How does an antibody grip a surface where charged side chains sit right beside bulky aromatic rings? Charges need partners to make up for the water they lose on binding, while rings need something to lie against. That is the problem posed by this site on NrdH-redoxin, a small redox protein from Actinomycetes.

Target sequence: MTLIRKPGCHLCDDAGAVVERVCAEVGAAWEERDITQDEELHRTYWEQIPVVLVDGVQHTFWRVDPDRLRRALTG

Starting antibody Fv: VH: QVQLVQSGSEVKKPGASVTVSCKASGYTFTDGYMHWVRQAPGQGLEWIGWIDIDDGDTNYGQKFEDRVSMTRETSISTAYMELRSLRSDDTAVYYCLTRMIDGEEYEAYWGQGTLVTVSS VL: DIQMTQSPSTLSASVGDRVTITCRASQTIDDYLAWYQQKPGKAPNILIYKASNLANGVPARFSGGGSGTEFTLTISGLQPDDFATYYCQQYYNTTLTFGQGTKVEIK

Predicted complex (target, then binder):
């Protein structure tokens, strides 16, 4: 699972807290990607951040529903 | 309820500057960007630029880069756009605009507009 | 800057008509396109984002299509409330641009 974000983003912090909690509950690995360090990520996601990818596929953007994320990771 | 409330209309002379304010309420002001867009009488919409409210980073349209400054004051949830060296063709309604996403929804909220008249 | 060109500039139509507005970009913008509706004396309202997604509360008679450089806004079964000016707007990069607008008038 990948969380695409930028530094200093409050919505990204909120999404990160949900992702961390849910991934810990289900035993899923996850990583963060910073759009300020990658021009292609920036072009793709700059106004949509934060973005959650599950197995490389966009699951949601901006806000994360923990139940929906849990189902995506376990189904 | 998200609201963007702008400062009142302005009348300016060529060569002067104007600052339009945009006070935000009903959401976390620092979560997003504030865009500024103008519309001259009888004309279309013209994007001026944006400011990232969190860090104050800005991006201006090429036409405005030398004359515009965008700032914010987070303690009063207010964004500002200053346009300098005014000309008669800067006469327009100036809008602030924020976009926010709440889960599955994409929403755009506009201020009521501020008429700036530059008499030449 | 990416240039956005709309056609037609003005369109006359009747209630119940199907109308299509076209927007062309000077370079590929993939599907990073929004459509706005504006009525006189009012701020614009978003209709469509990401070329084809309806914004919250937008009636199903509005639809968006296209990708790359050619895009359409279609209104199926035009209503009295739909007589307005419509703008496309690209957000492929962080330098945003609007089309010049299409006014939909009552015939």
């Amino acid at each position: 699972m990948t969380l695409i974000r930028k530094p200093g983003c409050h919505l990204c912090d909120d999404a990160g807290a949900v992702v961390e909690r849910v991934c810990a509950e289900v035993g899923a690995a996850w990583e963060e990607r910073d759009i300020t360090q990658d021009e292609e990520l920036h072009r793709t996601y700059w106004e949509q951040i934060p973005v959650v990818l599950v197995d490389g596929v966009q699951h949601t953007f901006w806000r994360v529903d923990p139940d929906r994320l849990r189902r995506a990771l376990t189904g | 309820q998200v609201q963007l409330v702008q400062s009142g209309s302005e009348v300016k002379k060529p060569g002067a500057s104007v600052t339009v304010s945009c006070k935000a309420s009903g959401y976390t002001f620092t979560d997003g960007y504030m865009h500024w867009v103008r519309q001259a009488p009888g004309q279309g919409l013209e994007w001026i630029g944006w400011i990232d409210i969190d860090d104050g980073d800005t991006n201006y349209g090429q036409k405005f880069e030398d004359r515009v400054s965008m700032t914010r004051e987070t303690s009063i949830s207010t964004a500002y756009m200053e346009l300098r060296s005014l000309r008669s063709d800067d006469t327009a309604v100036y809008y602030c605009l924020t976009r926010m996403i709440d889960g599955e929804e994409y929403e755009a909220y506009w201020g009521q507009g501020t008429l700036v008249t530059v008499s030449s | 800057d990416i240039q956005m060109t709309q056609s037609p500039s003005t369109l006359s139509a009747s209630v119940g008509d199907r109308v299509t507005i076209t927007c062309r970009a000077s370079q590929t913008i993939d599907d990073y396109l929004a459509w706005y509706q504006q009525k006189p004396g009012k701020a614009p309202n978003i209709l469509i984002y990401k070329a084809s997604n309806l914004a919250n509360g937008v009636p199903a008679r509005f639809s968006g299509g296209g990708s790359g450089t050619e895009f359409t806004l279609t209104i199926s079964g035009l209503q009295p409330d739909d007589f307005a000016t419509y703008y496309c707007q690209q957000y492929y990069n962080t330098t945003l641009t609007f089309g010049q607008g299409t006014k939909v008038e009552i015939k």

Every structure and binding outcome here is a computer prediction, with nothing measured at the bench. Residues are numbered sequentially along each chain. Each round modifies the reference, the best design so far, and is compared with it. The first reference is the starting antibody, which the model cannot place confidently on the target.

## Round 1

Problem: What's the binding verdict on heavy-chain Y33A/Y106H with light-chain Y91N/T94E?

Solution: Unfavorable, with weaker predicted binding. Three tyrosines shrink and CDR-L3 gains an acid, but neither design has a reliable pose, so contacts cannot explain the drop.

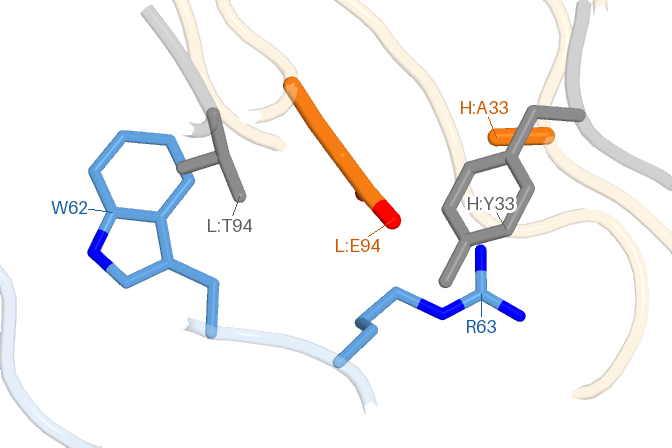
Light-chain T94E and heavy-chain Y33A near target Trp62 and Arg63, with the old binder overlaid on the new pose (old side chains gray, new orange, target blue). Throughout, dashed lines are the polar contacts of just the one model drawn; the description keeps to bonds found in a majority of the models.

## Round 2

Problem: Can I order heavy-chain D31S/Y33H/D52M/I101L without worrying about losing predicted binding?

Solution: No, predicted binding drops. The changes span all three heavy-chain loops and remove two acids, yet the placement remains too uncertain to interpret.

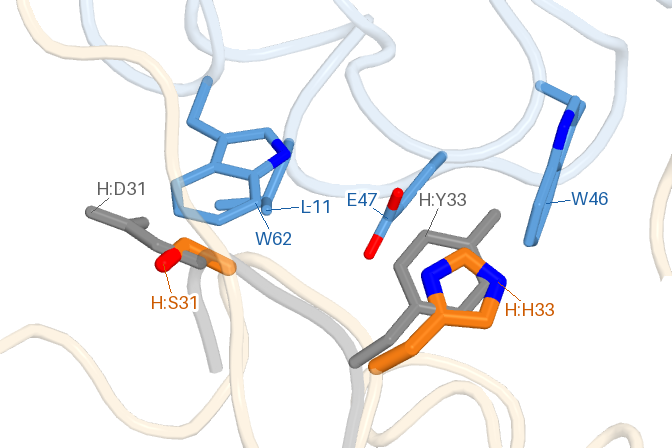
Heavy-chain D31S/Y33H near target Leu11, Trp46, Glu47 and Trp62, with the old binder overlaid on the new pose.

## Round 3

Problem: Is predicted binding worse or better with heavy-chain G32N/Y33W/D52H/G103I?

Solution: Better, and a confident pose emerges. In heavy-chain CDR-H1, Asn32 rests against target Trp62, while Trp33 lies against target Trp46, Glu47 and Ile49. Heavy-chain His52 in CDR-H2 hydrogen-bonds to target Lys6, and heavy-chain Ile103 makes no lasting contact.

Tryptophan's broad ring plausibly suits this partly hydrophobic patch, though no single change can take the credit. All four enter the reference.

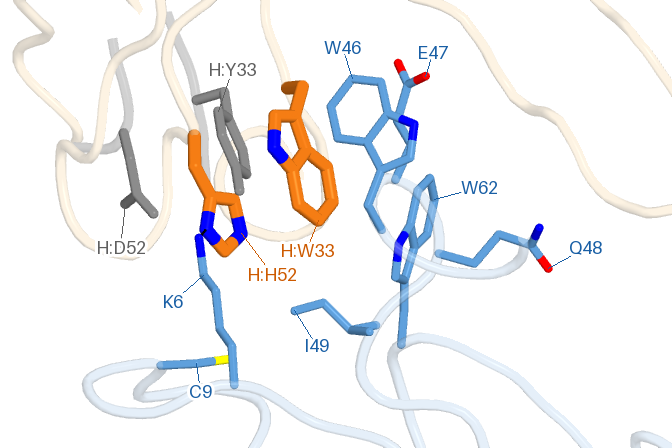
Heavy-chain Y33W/D52H with target Lys6, Trp46, Glu47, Ile49 and Trp62.

## Round 4

Problem: Would one expect heavy-chain D31E with light-chain Y92E to bind less well than the reference?

Solution: Yes, much weaker binding is expected, and the pose becomes uncertain. In the reference, heavy-chain Asp31 forms a salt bridge with target Arg63 and a backbone hydrogen bond to target Trp62, nestling against both. Light-chain Tyr92 lies along target Arg43 and hydrogen-bonds to it. Glutamate offers a suitable charge at both places, so extra length at one or the missing ring at the other may be the trouble.

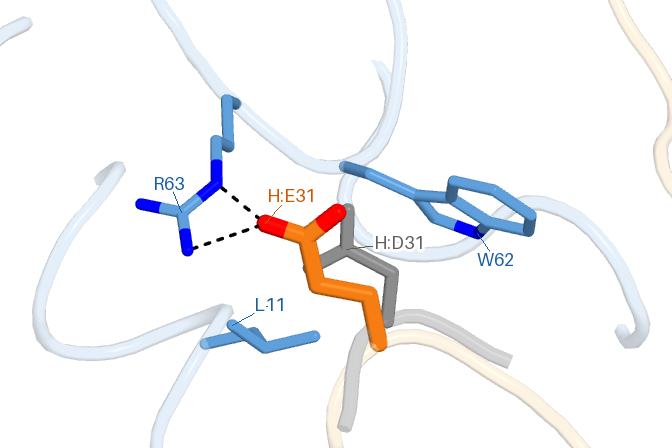
Heavy-chain D31E near target Leu11, Trp62 and Arg63.

## Round 5

Problem: What's the verdict on light-chain Y92K?

Solution: Strongly unfavorable for predicted binding, with no dependable pose. Lysine replaces the CDR-L3 ring and hydroxyl that engage target Arg43, and sets one positive charge beside another. Both losses are plausible causes, and the repulsion may add to them.

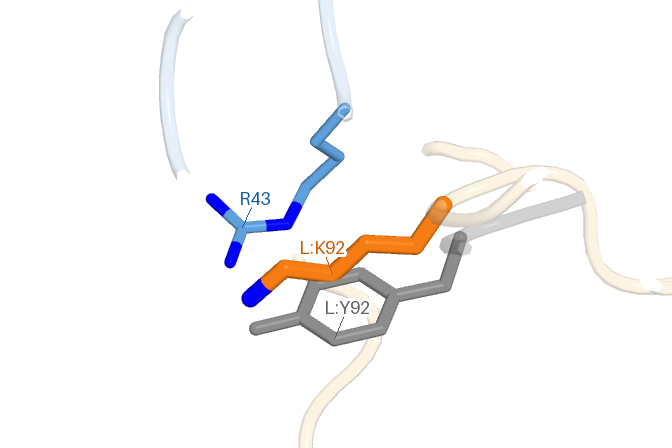
Light-chain Y92K near target Arg43, with the variant overlaid on the earlier pose.

## Round 6

Problem: Can I order heavy-chain D31G and expect to keep binding?

Solution: No, predicted binding falls sharply and the model loses the pose. Glycine could still make the backbone hydrogen bond to target Trp62, but it has nothing to offer target Arg63. The aspartate side chain appears to matter, although glycine may also loosen CDR-H1.

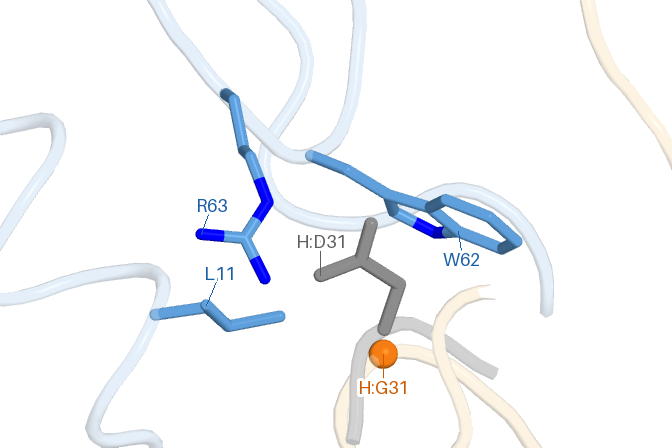
Heavy-chain D31G near target Leu11, Trp62 and Arg63.

## Round 7

Problem: Is modelled binding worse or better with heavy-chain N32S/D54N?

Solution: Far worse, with no settled placement. Serine offers target Trp62 less surface than heavy-chain Asn32 does. In CDR-H2, heavy-chain Asp54 sits against target His10 and hydrogen-bonds to the backbone of target His10 and Leu11. Backbone NH groups at the start of a helix welcome a negative charge, which asparagine lacks. Either change could be responsible.

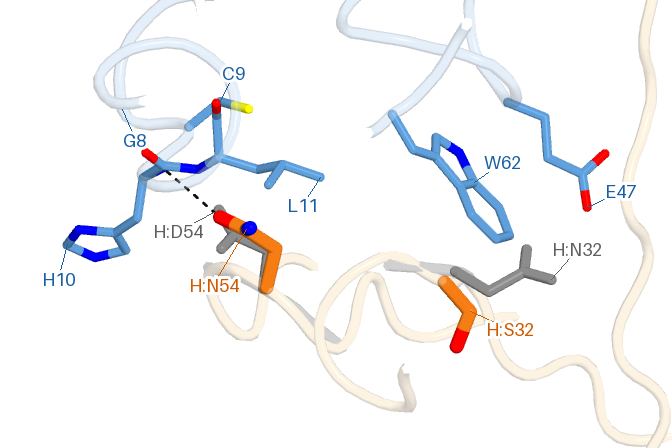
Heavy-chain D54N/N32S near target His10, Leu11 and Trp62.

## Round 8

Problem: Is heavy-chain D55M expected to bind less well than the reference?

Solution: Yes, far weaker binding is predicted, and confidence in the pose disappears. Heavy-chain Asp55 forms a salt bridge with target Lys6. Neutral, greasy methionine cannot replace it, which suggests this part of CDR-H2 needs an acid.

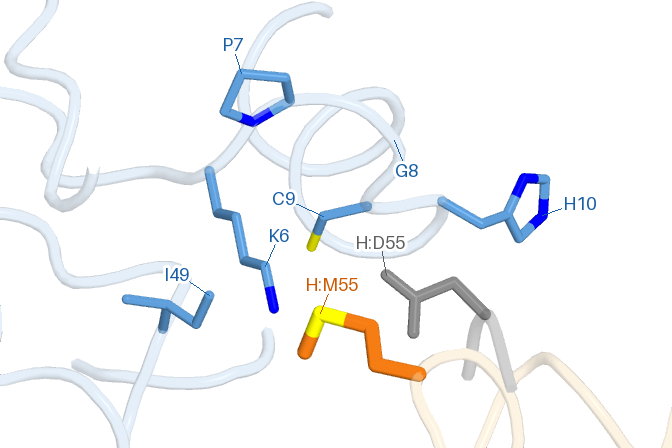
Heavy-chain D55M near target Lys6, Pro7, Gly8 and Cys9.

## Round 9

Problem: What's the verdict on heavy-chain W33Y/H52N with light-chain A55E/T94D?

Solution: Very unfavorable, with much weaker predicted binding and an unresolved pose. Heavy-chain Trp33 gives way to a smaller ring over target Trp46, Glu47 and Ile49, and heavy-chain His52 no longer offers its imidazole to target Lys6. On the light chain, Ala55 has no regular contact to lose, while Thr94 touches target His42 and Trp46. This round alone cannot apportion the loss.

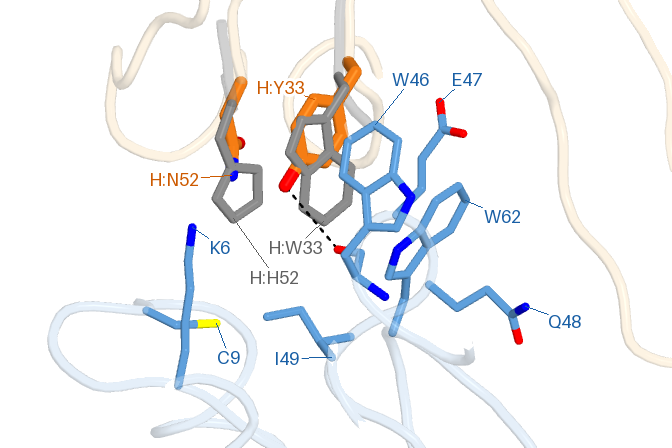
Heavy-chain W33Y/H52N near target Lys6, Trp46, Glu47 and Ile49.

## Round 10

Problem: Can I order light-chain T94D alone without losing predicted binding?

Solution: Yes, binding is predicted to improve. Light-chain Asp94 touches target His42 and Trp46 just as threonine does, and elsewhere heavy-chain Asp102 gains a hydrogen bond to target Gln58. The local contacts do not explain the gain, though a small shift in the fit might. T94D joins the reference, and the previous round's loss now points toward its other three changes.

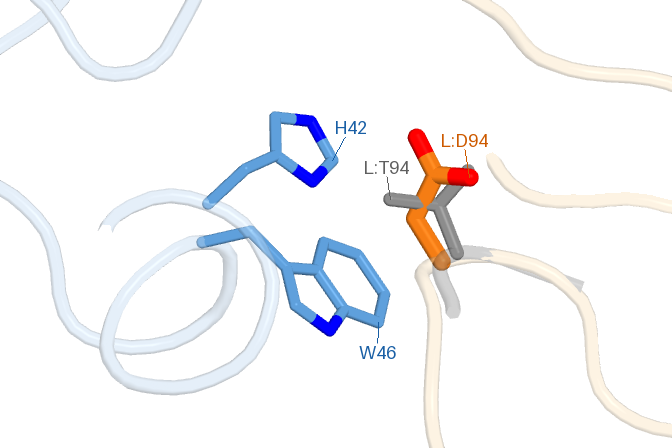
Light-chain T94D with target His42 and Trp46.

## Round 11

Problem: Is predicted binding worse or better with heavy-chain N32A/D54K/I101K and light-chain Y92W?

Solution: Much worse, and no clear pose survives. Alanine trims the contact with target Trp62, and lysine reverses the charge facing the backbone of target His10 and Leu11. Heavy-chain Ile101, whose backbone hydrogen-bonds to target Gln48, also becomes charged. Light-chain Trp92 keeps a ring for target Arg43 but drops the hydroxyl. Any of these could contribute.

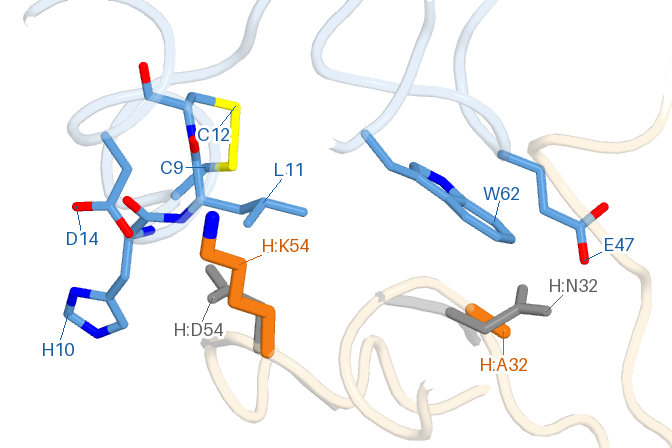
Heavy-chain D54K/N32A near target His10, Leu11 and Trp62, with the variant overlaid on the earlier pose.

## Round 12

Problem: Would one expect heavy-chain D57E/M100F to bind less well than the reference?

Solution: No, better binding is expected. Heavy-chain Glu57 keeps the salt bridge that aspartate makes with target Lys6. In CDR-H3, heavy-chain Met100 only grazes target Trp62, whereas Phe100 packs against it. Ring-to-ring contact is an appealing explanation, but the changes are not tested separately. Both are carried forward.

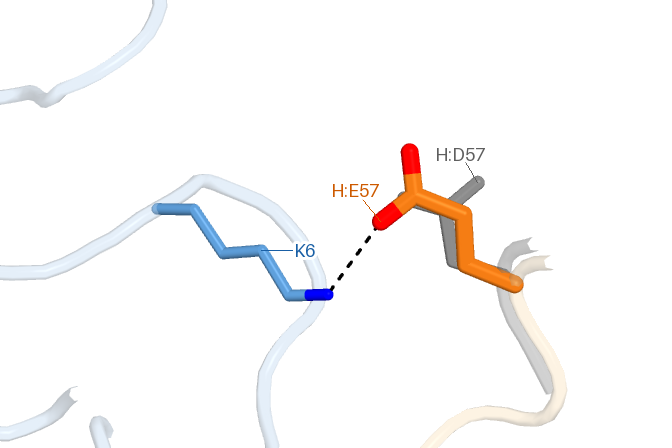
Heavy-chain D57E with target Lys6.

## Round 13

Problem: What's the verdict on heavy-chain D31S/W33N/D54A with light-chain D94E?

Solution: Heavily unfavorable for predicted binding, leaving the pose in doubt. The heavy chain gives up its acid for target Arg63, its large ring against target Trp46, and its acid for the backbone of target His10 and Leu11. The light-chain acid beside target His42 merely lengthens, and its effect is hidden among these losses.

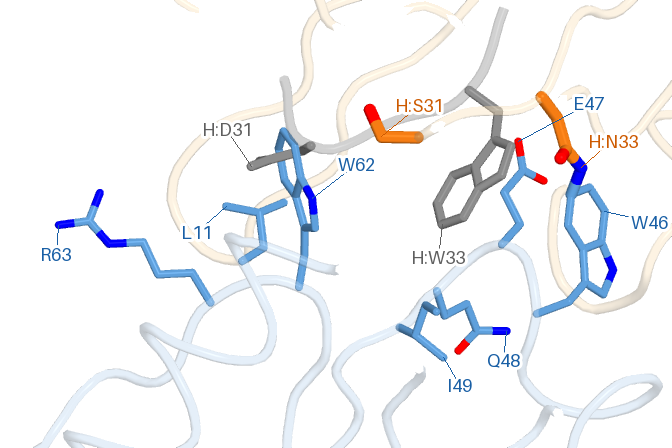
Heavy-chain W33N/D31S near target Trp46, Glu47, Ile49, Trp62 and Arg63.

## Round 14

Problem: Can I order heavy-chain N32M/H35K with light-chain N93H/D94N and expect to retain binding?

Solution: No, predicted binding drops steeply, with no trustworthy pose. Heavy-chain His35 hydrogen-bonds to target Glu47, and lysine may fit poorly there despite its complementary charge. Methionine also lengthens the side chain against target Trp62. On the light chain, Asn93 only brushes target Trp46, while Asp94 loses its charge beside target His42 and Trp46. The cause remains open.

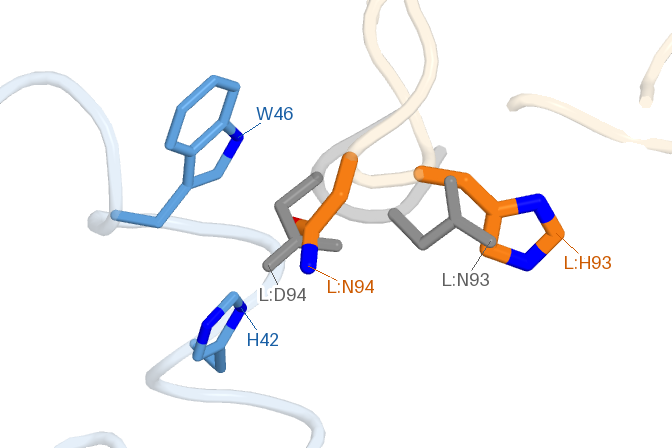
Light-chain D94N/N93H near target His42 and Trp46.

## Round 15

Problem: Is computed binding worse or better with heavy-chain D31K/W33R/W50F/D102S?

Solution: Far worse, and the model cannot settle on a pose. Lysine puts a like charge where the salt bridge to target Arg63 belongs. Heavy-chain Trp33 and Trp50, which both contact target Trp46, are replaced, as is the aspartate bonded to target Gln58. The damage may well be shared.

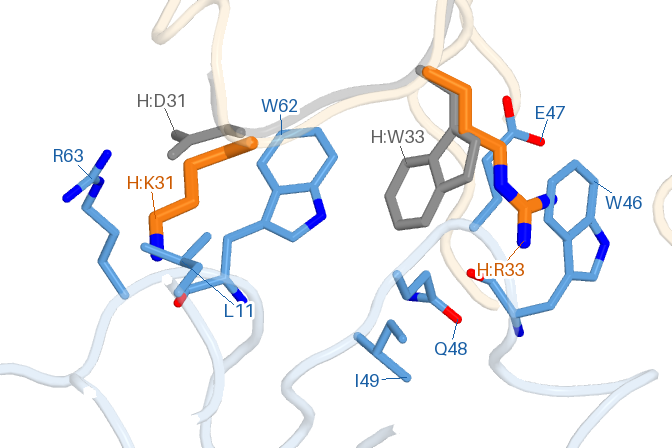
Heavy-chain W33R/D31K near target Trp46, Glu47, Trp62 and Arg63, with the variant overlaid on the earlier pose.

## Round 16

Problem: Is heavy-chain R99G predicted to bind less well than the reference?

Solution: Yes, a large loss is expected, and the placement turns unreliable. Heavy-chain Arg99 forms a salt bridge with target Glu47. Glycine removes that charge partner and probably leaves a gap and a floppier CDR-H3.

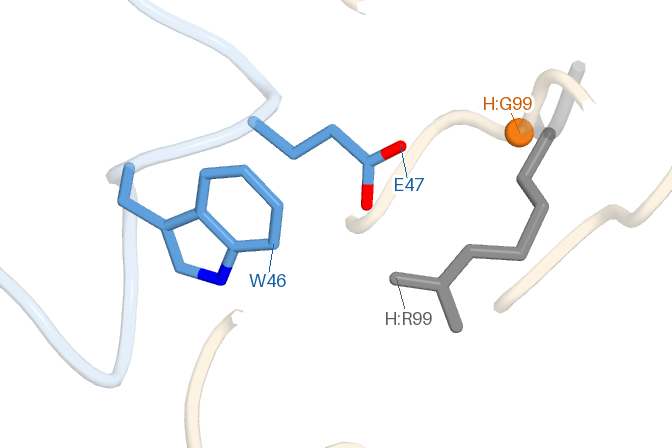
Heavy-chain R99G near target Trp46 and Glu47, with the variant overlaid on the earlier pose.

## Round 17

Problem: What's the verdict on heavy-chain D31F?

Solution: Strongly unfavorable for predicted binding, although the pose holds. Heavy-chain Phe31 keeps the backbone hydrogen bond to target Trp62 and packs against target Leu11, Trp62 and Arg63. Heavy-chain Asp54 also gains contact with target Leu11. But the salt bridge to target Arg63 is gone, and extra packing apparently cannot repay it. Together with the glycine result, this argues for an acid here.

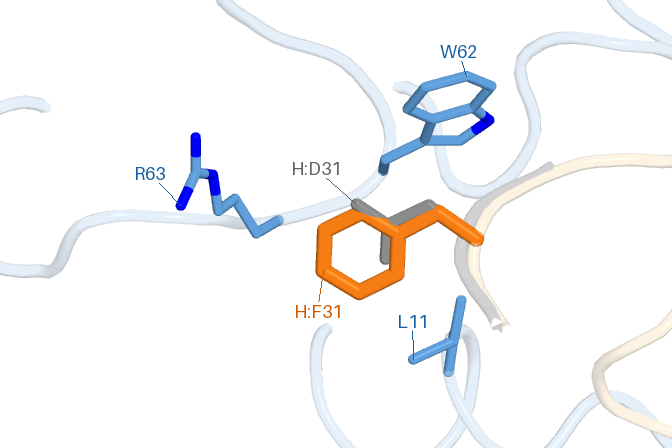
Heavy-chain D31F with target Leu11, Trp62 and Arg63.

## Round 18

Problem: Can I order heavy-chain N32D with light-chain D94K without losing predicted binding?

Solution: No, much weaker binding is predicted, with no convincing pose. One change puts an acid against target Trp62. The other replaces a short acid with a long base beside target His42 and Trp46. Either could upset the fit.

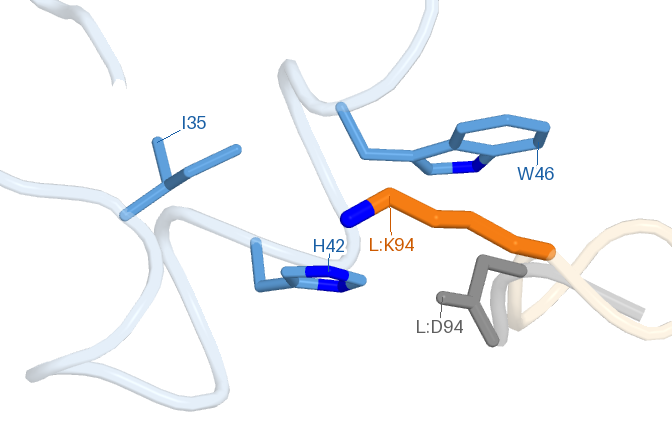
Light-chain D94K near target Ile35, His42 and Trp46, with the variant overlaid on the earlier pose.

## What the target wants

The best design comes from round 12, carrying heavy-chain G32N/Y33W/D52H/D57E/M100F/G103I and light-chain T94D. It has a confidently modelled interface and far better predicted binding than the start.

Final sequence: VH: QVQLVQSGSEVKKPGASVTVSCKASGYTFTDNWMHWVRQAPGQGLEWIGWIHIDDGETNYGQKFEDRVSMTRETSISTAYMELRSLRSDDTAVYYCLTRFIDIEEYEAYWGQGTLVTVSS VL: DIQMTQSPSTLSASVGDRVTITCRASQTIDDYLAWYQQKPGKAPNILIYKASNLANGVPARFSGGGSGTEFTLTISGLQPDDFATYYCQQYYNDTLTFGQGTKVEIK

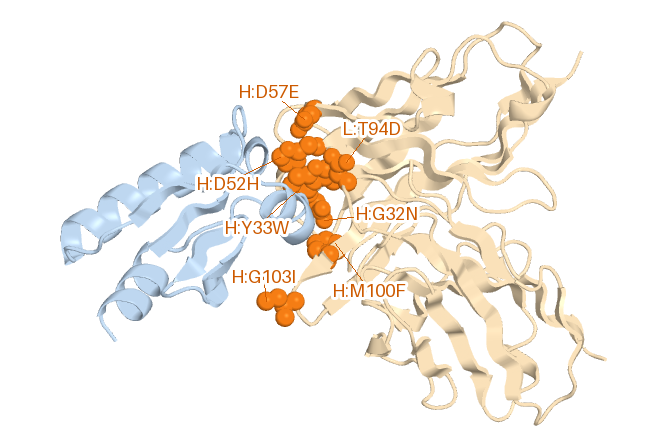
The final complex, with the target pale blue, the binder pale orange and side chains that differ from the start as orange spheres.

The predictions favor a partner for each charge. Single changes support heavy-chain Asp31 for target Arg63, heavy-chain Asp55 for target Lys6, heavy-chain Arg99 for target Glu47, and light-chain Tyr92 for target Arg43. They also favor light-chain Asp94 over threonine beside target His42 and Trp46.

Other preferences rest on modelled contacts and grouped changes. Heavy-chain Trp33 and Trp50 supply broad rings for target Trp46, while heavy-chain Phe100 and the small, neutral Asn32 meet target Trp62. Heavy-chain His52 and Glu57 attend target Lys6, heavy-chain His35 bonds to target Glu47, and heavy-chain Asp54 offers a short acid to the backbone of target His10 and Leu11.

The predictions discourage neutralizing or reversing the paired charges, shrinking the contacting rings, and trading a salt bridge for hydrophobic bulk.